Shaping a nanobody against a CheW-like domain

The starting design is a nanobody set against a CheW-like domain-containing protein from Natrialbaceae. All structures and binding effects here come from computation, not experiment, and may be mistaken.

Target: MTSRPTSGPADESDNSPTGDRWTVLAFTVGADRYCISLSAVDAVVGVTEADPLESAPDPWNAGTVTVDGTPVRVVDLPRVFSAGTVERVDDPALVVLTADAVGSDATGTAAESSSQRYGWLVDDVGVTETVDPATIQPVRTSARVIRGQVVLESGRAMVLDERVMHVRK

Starting nanobody: EVQLVESGGGLVQAGGSLRLSCAASGSTSDYLKSGWYRQAPGKQRVVVASIFVFGFTRYSNSVKGRFTISRDNAKNTVYLQMNSLKPEDTAVYYCWLLDDDLANYWGQGTQVTVSS

Modelled complex:
Amino acid sequence: MTSRPTSGPADESDNSPTGDRWTVLAFTVGADRYCISLSAVDAVVGVTEADPLESAPDPWNAGTVTVDGTPVRVVDLPRVFSAGTVERVDDPALVVLTADAVGSDATGTAAESSSQRYGWLVDDVGVTETVDPATIQPVRTSARVIRGQVVLESGRAMVLDERVMHVRK
Amino acid sequence: EVQLVESGGGLVQAGGSLRLSCAASGSTSDYLKSGWYRQAPGKQRVVVASIFVFGFTRYSNSVKGRFTISRDNAKNTVYLQMNSLKPEDTAVYYCWLLDDDLANYWGQGTQVTVSS
Repeated sequence: MTSRPTSGPADESDNSPTGDRWTVLAFTVGADRYCISLSAVDAVVGVTEADPLESAPDPWNAGTVTVDGTPVRVVDLPRVFSAGTVERVDDPALVVLTADAVGSDATGTAAESSSQRYGWLVDDVGVTETVDPATIQPVRTSARVIRGQVVLESGRAMVLDERVMHVRK
Repeated sequence: EVQLVESGGGLVQAGGSLRLSCAASGSTSDYLKSGWYRQAPGKQRVVVASIFVFGFTRYSNSVKGRFTISRDNAKNTVYLQMNSLKPEDTAVYYCWLLDDDLANYWGQGTQVTVSS
């Protein structure tokens, strides 16, 4: 095993997510905890006017929020993950995904070259945590939005696969 | 296409028990979340219990300690064991499934009536 030099970020192609460490951002939707790879997150911003977003008929396209001059399509995760009435929190957050986060799945069907940026409306954003990838308990499926589950210091969380979430949406 | 069929509803005396079943056709173990919602007359449909693909469960406060949700993955069936039933549990109970493509499916509903 060879230790990595710390002088630059350029050396990630063979080692990064399959290497020794994996950093996630934890967040909540309803009563449930989720996380995604921090590498998929561009920004986290507060949302002060969620009411117009909530009235949109399609929770996968609940409106647009401009973040640093970039229009971001809002995905209303509380409505996506709920079958009933959604109780809104006072200070929801928008987890803005990187342009690269919307990528191909295992089939390559959604290798979108589009400029579409996505943000996930969530109820609360927790802290980042570093986890050992070997502790992730995988789901036995061939295609899934859930990579597995992990026990974080903040509690048990479901690991979302942001690359497949927006396929066909 | 997934189809959900509930069974096990009916009339029961307060303090009694019922077990609801929800069988899914066209679905396998490829789900994110499944559960039971209920709708009392004149009220909105609200969550009762849910179970995640990893097996952990959630309950509304009104049923916690009395109801138990479980799933038999081999049969694609989710169950709700309802004990210590109260008149306020009277509602139409709906099975719900969120699959791993985030598509929602609902059953037709089954009536539970708890008499005092």

Numbering runs sequentially along each chain, not by an antibody scheme. The nanobody's CDR3 places Leu102 in a hydrophobic patch formed by target Trp60, Val80, Phe81, Val145 and Met165, while its Asp101 pairs with target Arg168. In CDR2, Phe52 and Phe54 lie against target Met158. The binder's Lys33 and Arg58 form salt bridges with target Asp32, and its Tyr37, Trp96 and Trp106 surround target Ala83.

1. The first variant has valine in place of Leu32, a CDR1 residue resting on target Phe81 and Ile146. The modelled interaction gets stronger, and this becomes the current lead. Valine keeps only the Ile146 contact, but binder Asp30 now meets target Arg140, and binder Asp101 pairs with target Arg144. The shorter side chain may let the loops settle nearer these charges.

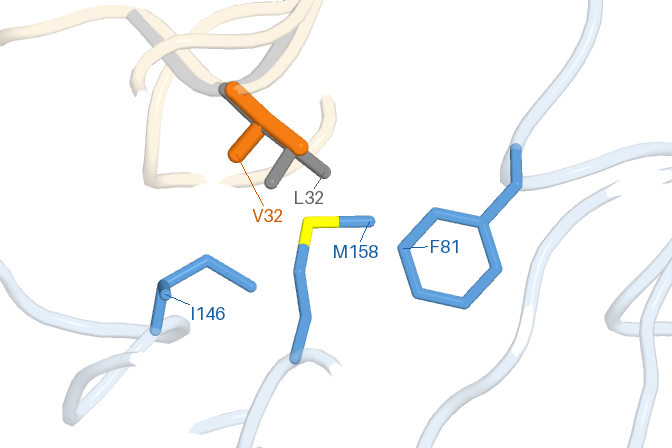
Valine in place of binder Leu32 near target Phe81, Ile146 and Met158, with the old side chain gray, the new one orange and target residues blue. These views use one predicted model apiece and draw its polar contacts as dashes; a bond that most other predictions lack is treated as absent in the text.

2. Serine goes in place of Asp30, Asp100 and Asp101, and asparagine in place of Phe54. Asp30 and Asp101 pair with target Arg140 and Arg144, Asp100 grazes the loop around Arg144, and Phe54 covers target Val139, Ile146, Gly148, Gln149 and Met158. The variant scores far below the lead. Asn54 hydrogen-bonds to target Gln149, but both salt bridges vanish. Removing three acids beside an arginine-bearing loop is a plausible cause.

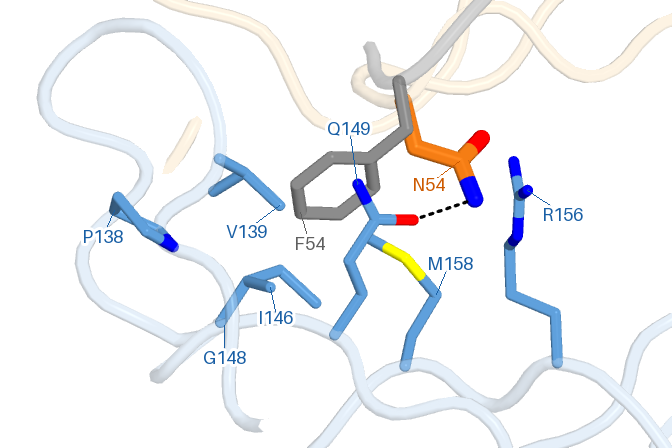
Asparagine in place of binder Phe54, among target Val139, Ile146, Gln149 and Met158.

3. This variant puts arginine in place of Asp30 and Asp101, tryptophan in place of Asp100, and leucine in place of Phe56. The acids face the target's Arg140 to Val145 loop, and Phe56 leans on target Arg156. By the model, binding is much less likely, and no reliable pose emerges. The new arginines may be repelled by the target's own.

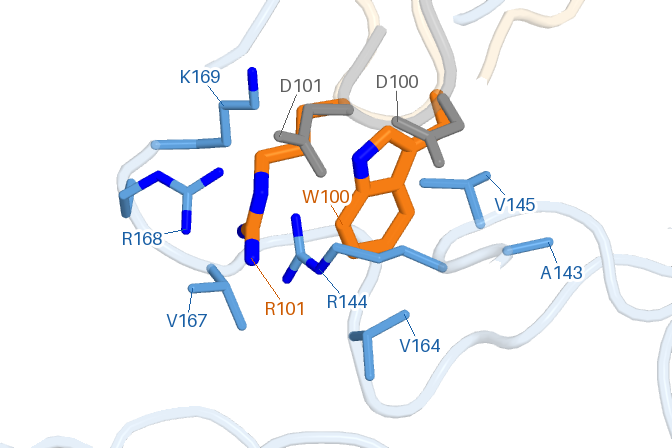
Tryptophan and arginine in place of binder Asp100 and Asp101, overlaid on the lead's pose near target Arg144, Arg168 and Lys169.

4. Methionine in place of Leu102 alters the residue in the target's Trp60 patch. The calculation strongly disfavors it. Methionine touches four of the patch residues but misses Met165, and binder Asp30 loses its packing on target Arg140. A flexible, unbranched chain probably fills this site less snugly.

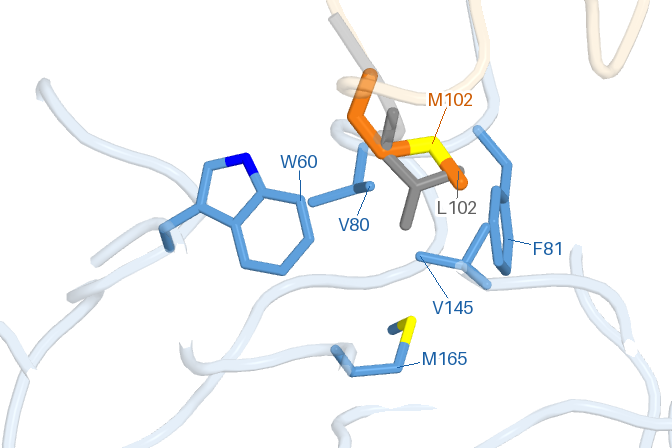
Methionine in place of binder Leu102, beside target Trp60, Phe81 and Met165.

5. Next come isoleucine in place of Phe52, tyrosine in place of Arg58, glutamine in place of Leu102 and methionine in place of Asn104. Phe52 touches target Asp32 and Met158, Arg58 pairs with that aspartate, Leu102 occupies the patch, and Asn104 skims target Val80, Ser82 and Ala83. The modelled interaction gets much weaker, with no dependable placement. Burying a polar amide among hydrophobic groups could be costly, as could losing the salt bridge.

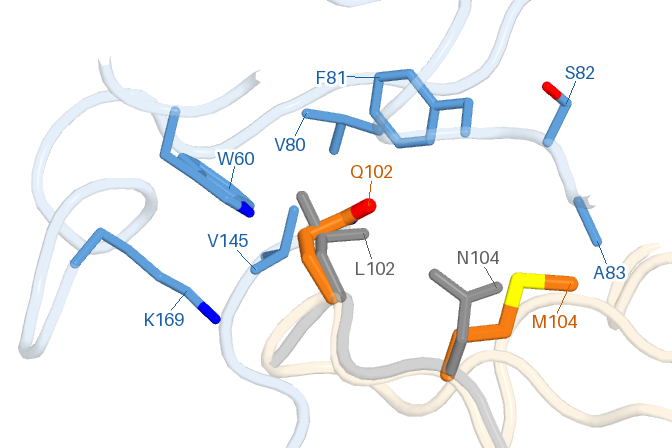
Glutamine and methionine in place of binder Leu102 and Asn104, superimposed on the lead's pose near target Trp60, Phe81 and Ala83.

6. With valine in place of Leu102, the residue in the patch becomes shorter. This variant scores below the lead, though by less than the methionine did. Again the packing on target Met165 and Arg140 is lost. Valine seems too small to span the patch.

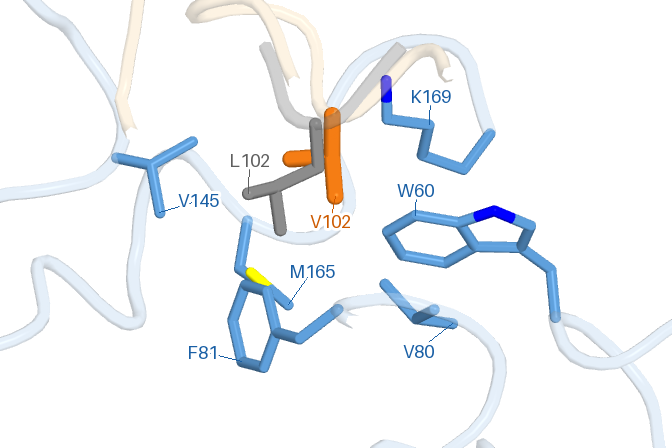
Valine in place of binder Leu102, facing target Trp60, Val145 and Met165.

7. The changes are arginine in place of Ser29, threonine in place of Phe52, asparagine in place of Phe54 and phenylalanine in place of Leu102. Ser29 has no lasting contact, both CDR2 rings touch target Met158, and Leu102 sits in the patch. The calculation favors this variant, and all four changes pass into the current lead. Phe102 reaches the whole patch, including Met165. Asn54 hydrogen-bonds to target Gln149 and, through a backbone bond, Arg156. Thr52 keeps its predecessor's partners, Arg29 stays free, and binder Lys33 gains a bond to the target's Phe81 backbone. Fuller packing and new hydrogen bonds may both help, but no single change can be credited.

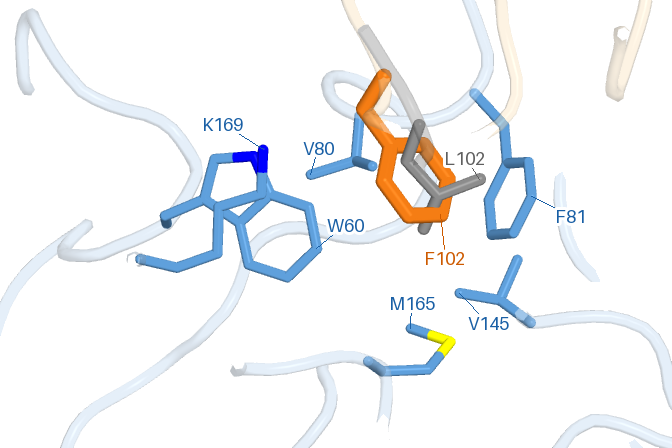
Phenylalanine in place of binder Leu102, amid target Trp60, Val80, Phe81, Val145 and Met165.

8. Here we have phenylalanine in place of both Tyr31 and Val53, proline in place of Thr52 and leucine in place of Asn54. Tyr31 and Val53 touch target Thr141, Thr52 meets target Asp32 and Met158, and Asn54 bonds to target Gln149 and Arg156. The model finds binding far less likely. Leu54 packs without hydrogen-bonding, Phe31 loses steady contact, and Pro52 and Phe53 only brush the target. Proline and the extra bulk may distort CDR2.

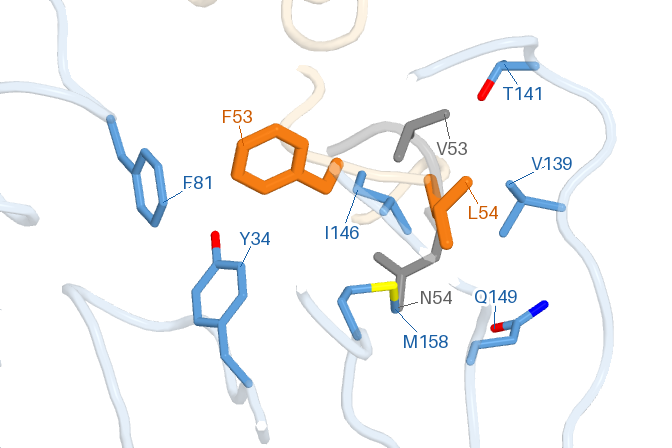
Leucine and phenylalanine in place of binder Asn54 and Val53, near target Val139, Gln149 and Met158.

9. Tryptophan goes in place of Val32 and Asp101, phenylalanine in place of Lys33, and histidine in place of Arg58. In the lead, Val32 and Lys33 contact target Phe81, Lys33 pairs with target Asp32, Arg58 touches target Ala31, and Asp101 pairs with target Arg144, Arg168 and Lys169. The variant scores far lower and finds no convincing pose. Trading charged partners for large rings probably sacrifices salt bridges and crowds the interface.

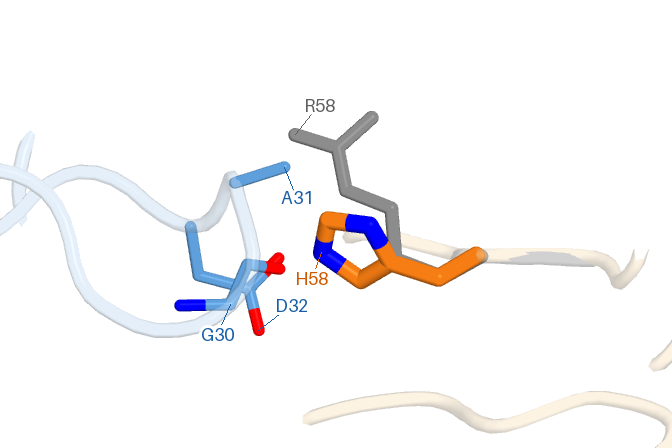
Histidine in place of binder Arg58, laid onto the lead's pose beside target Gly30, Ala31 and Asp32.

10. This variant carries isoleucine in place of Thr28, asparagine in place of Val53, serine in place of Asn54 and leucine in place of Phe102. Thr28 has no steady partner, Val53 rests on target Val139 and Thr141, Asn54 makes its hydrogen bonds, and Phe102 fills the patch. The modelled interaction weakens sharply. Leu102 still reaches the entire patch and Ile28 gains a backbone bond to target Arg140, but Asn53 and Ser54 make only glancing contact. The loosened CDR2 is the likelier explanation.

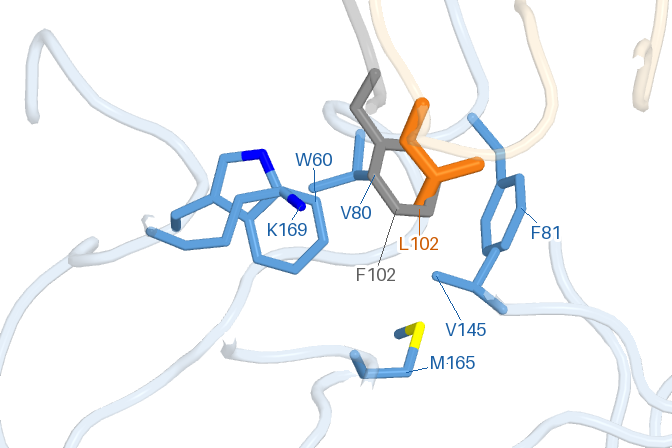
Leucine in place of binder Phe102, against target Trp60, Phe81 and Met165.

11. Isoleucine is used in place of Val32 and Leu98, both on target Phe81, and glycine in place of Asn54 and Phe56. Asn54 bonds to target Gln149 and Arg156, while Phe56 covers target Asp32, Arg33 and Arg156. The result is heavily disfavored by the calculation. Both isoleucines keep Phe81, but the glycines hardly engage the target. Stripping these side chains likely removes grip and makes CDR2 floppier.

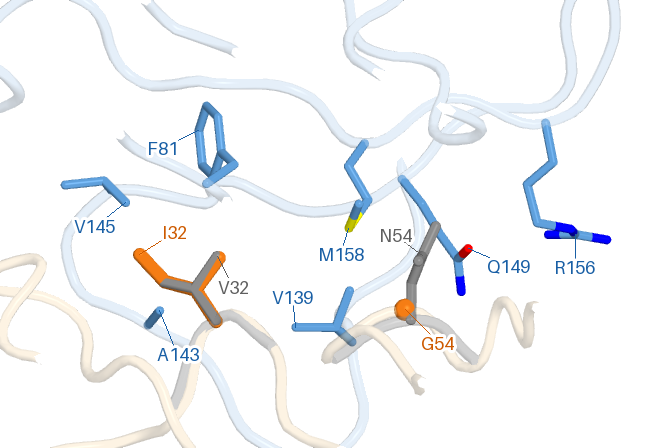
Glycine and isoleucine in place of binder Asn54 and Val32, near target Phe81, Val145, Gln149 and Met158.

12. Consider histidine in place of Tyr31, serine in place of Thr52, and tyrosine in place of Lys33 and Phe102. Tyr31 touches target Thr141, Thr52 and Lys33 meet target Asp32, and Phe102 lies in the patch. This design is much less likely to bind, by the model, which cannot place it with confidence. A hydroxyl may suit the nonpolar patch poorly, and tyrosine cannot replace lysine's charge.

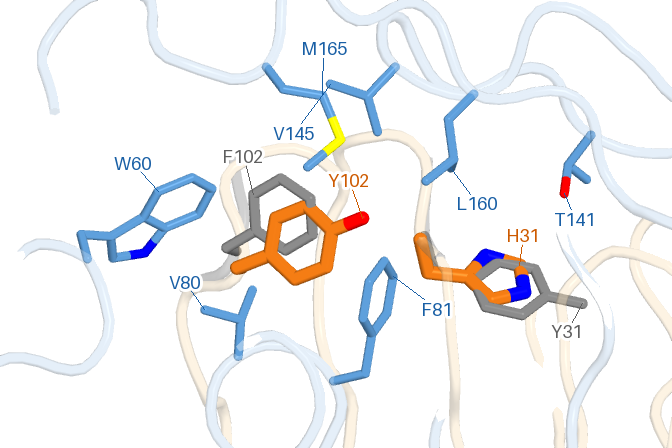
Tyrosine and histidine in place of binder Phe102 and Tyr31, overlaid on the lead's pose near target Trp60, Phe81 and Thr141.

13. This set has glutamate in place of Asp30, glutamine in place of Tyr31, phenylalanine in place of Asn54 and tryptophan in place of Asp101. The old residues contact target Ser142, Thr141, Gln149 and the basic cluster around Arg168, respectively. It scores well below the lead. Phe54 regains its original packing and Glu30 bonds to target Thr141, but Gln31 loses steady contact and Trp101 merely rests on target Arg144. Hydrogen bonds to the target's Phe81 and Ala83 backbone also disappear. Restored packing apparently cannot offset the lost polar contacts.

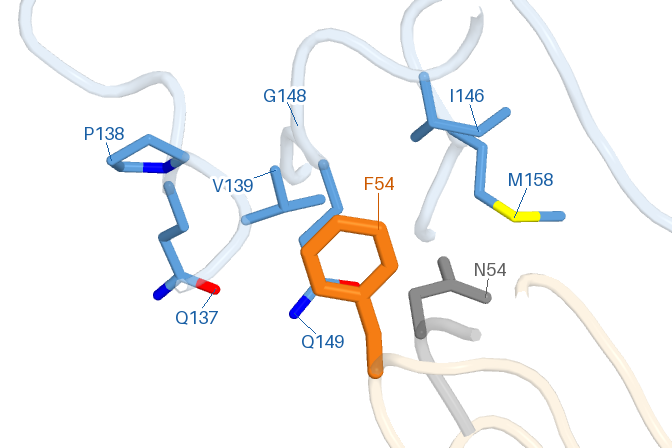
Phenylalanine in place of binder Asn54, over target Val139, Ile146, Gln149 and Met158.

14. The variant puts threonine in place of Asn54, leucine in place of Phe56, lysine in place of Asp100 and glutamate in place of Asp101. The first two positions contact target Arg156, Asp100 touches target Ala143, and Asp101 holds the basic cluster. The calculation disfavors it by a wide margin and yields no trustworthy pose. Glutamate preserves the charge, but the adjacent lysine may counteract it; without contacts, the cause stays uncertain.

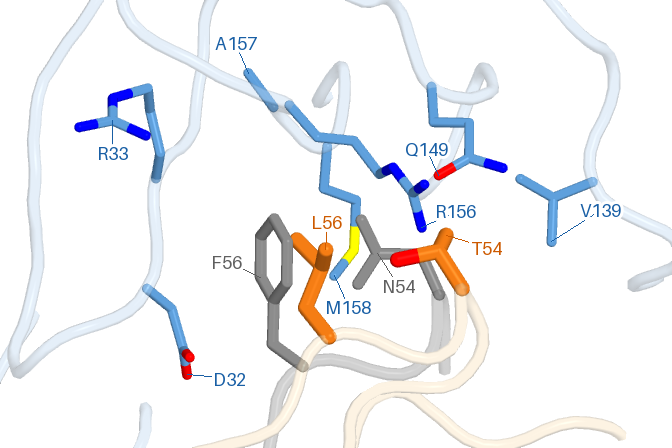
Threonine and leucine in place of binder Asn54 and Phe56, set on the lead's pose near target Arg33, Gln149 and Arg156.

15. Here the changes are leucine in place of Tyr31, glutamine in place of Phe56, tyrosine in place of Asp101 and threonine in place of Asn104. The originals touch target Thr141, Arg156 and its neighbors, the basic cluster, and, lightly, Ser82 and Ala83. The modelled interaction becomes far weaker. Gln56 bonds to the target's Arg33 backbone but leaves Arg156, Thr104 packs on target Ala83, and Leu31 has no stable partner. Tyr101 lies against the basic cluster without salt bridges, suggesting that contact is no substitute for charge.

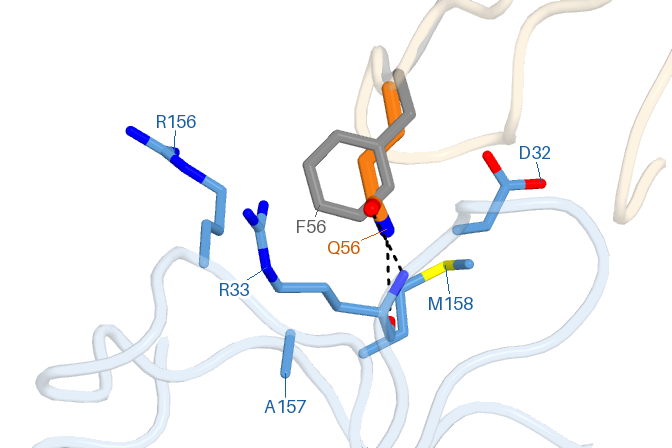
Glutamine in place of binder Phe56, beside target Asp32, Arg33 and Arg156.

The best design is variant 7, carrying Arg29, Val32, Thr52, Asn54 and Phe102. It scores far above the start, and its predicted interface is moderately confident.

Final nanobody: EVQLVESGGGLVQAGGSLRLSCAASGSTRDYVKSGWYRQAPGKQRVVVASITVNGFTRYSNSVKGRFTISRDNAKNTVYLQMNSLKPEDTAVYYCWLLDDDFANYWGQGTQVTVSS

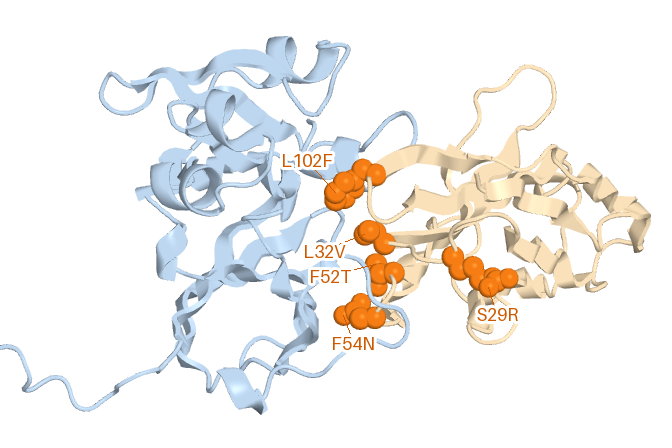
The final complex, with the target pale blue, the binder pale orange and side chains that differ from the start as orange spheres.

The predictions favor a binder whose position 102 spans the target's Trp60 patch as far as Met165, using phenylalanine or leucine rather than valine or methionine. They prefer valine to leucine at binder position 32. The best design also holds Asp101 against target Arg144, Arg168 and Lys169, Lys33 against target Asp32, and framework and CDR3 aromatics around target Ala83. Its CDR2 combines hydrogen bonding from Asn54 with packing from Thr52, Val53 and Phe56. The calculations argue against polar groups at 102, stripped-down CDR2 side chains and loss of charge at 33 or 101, although those lessons come from combined changes and are less certain.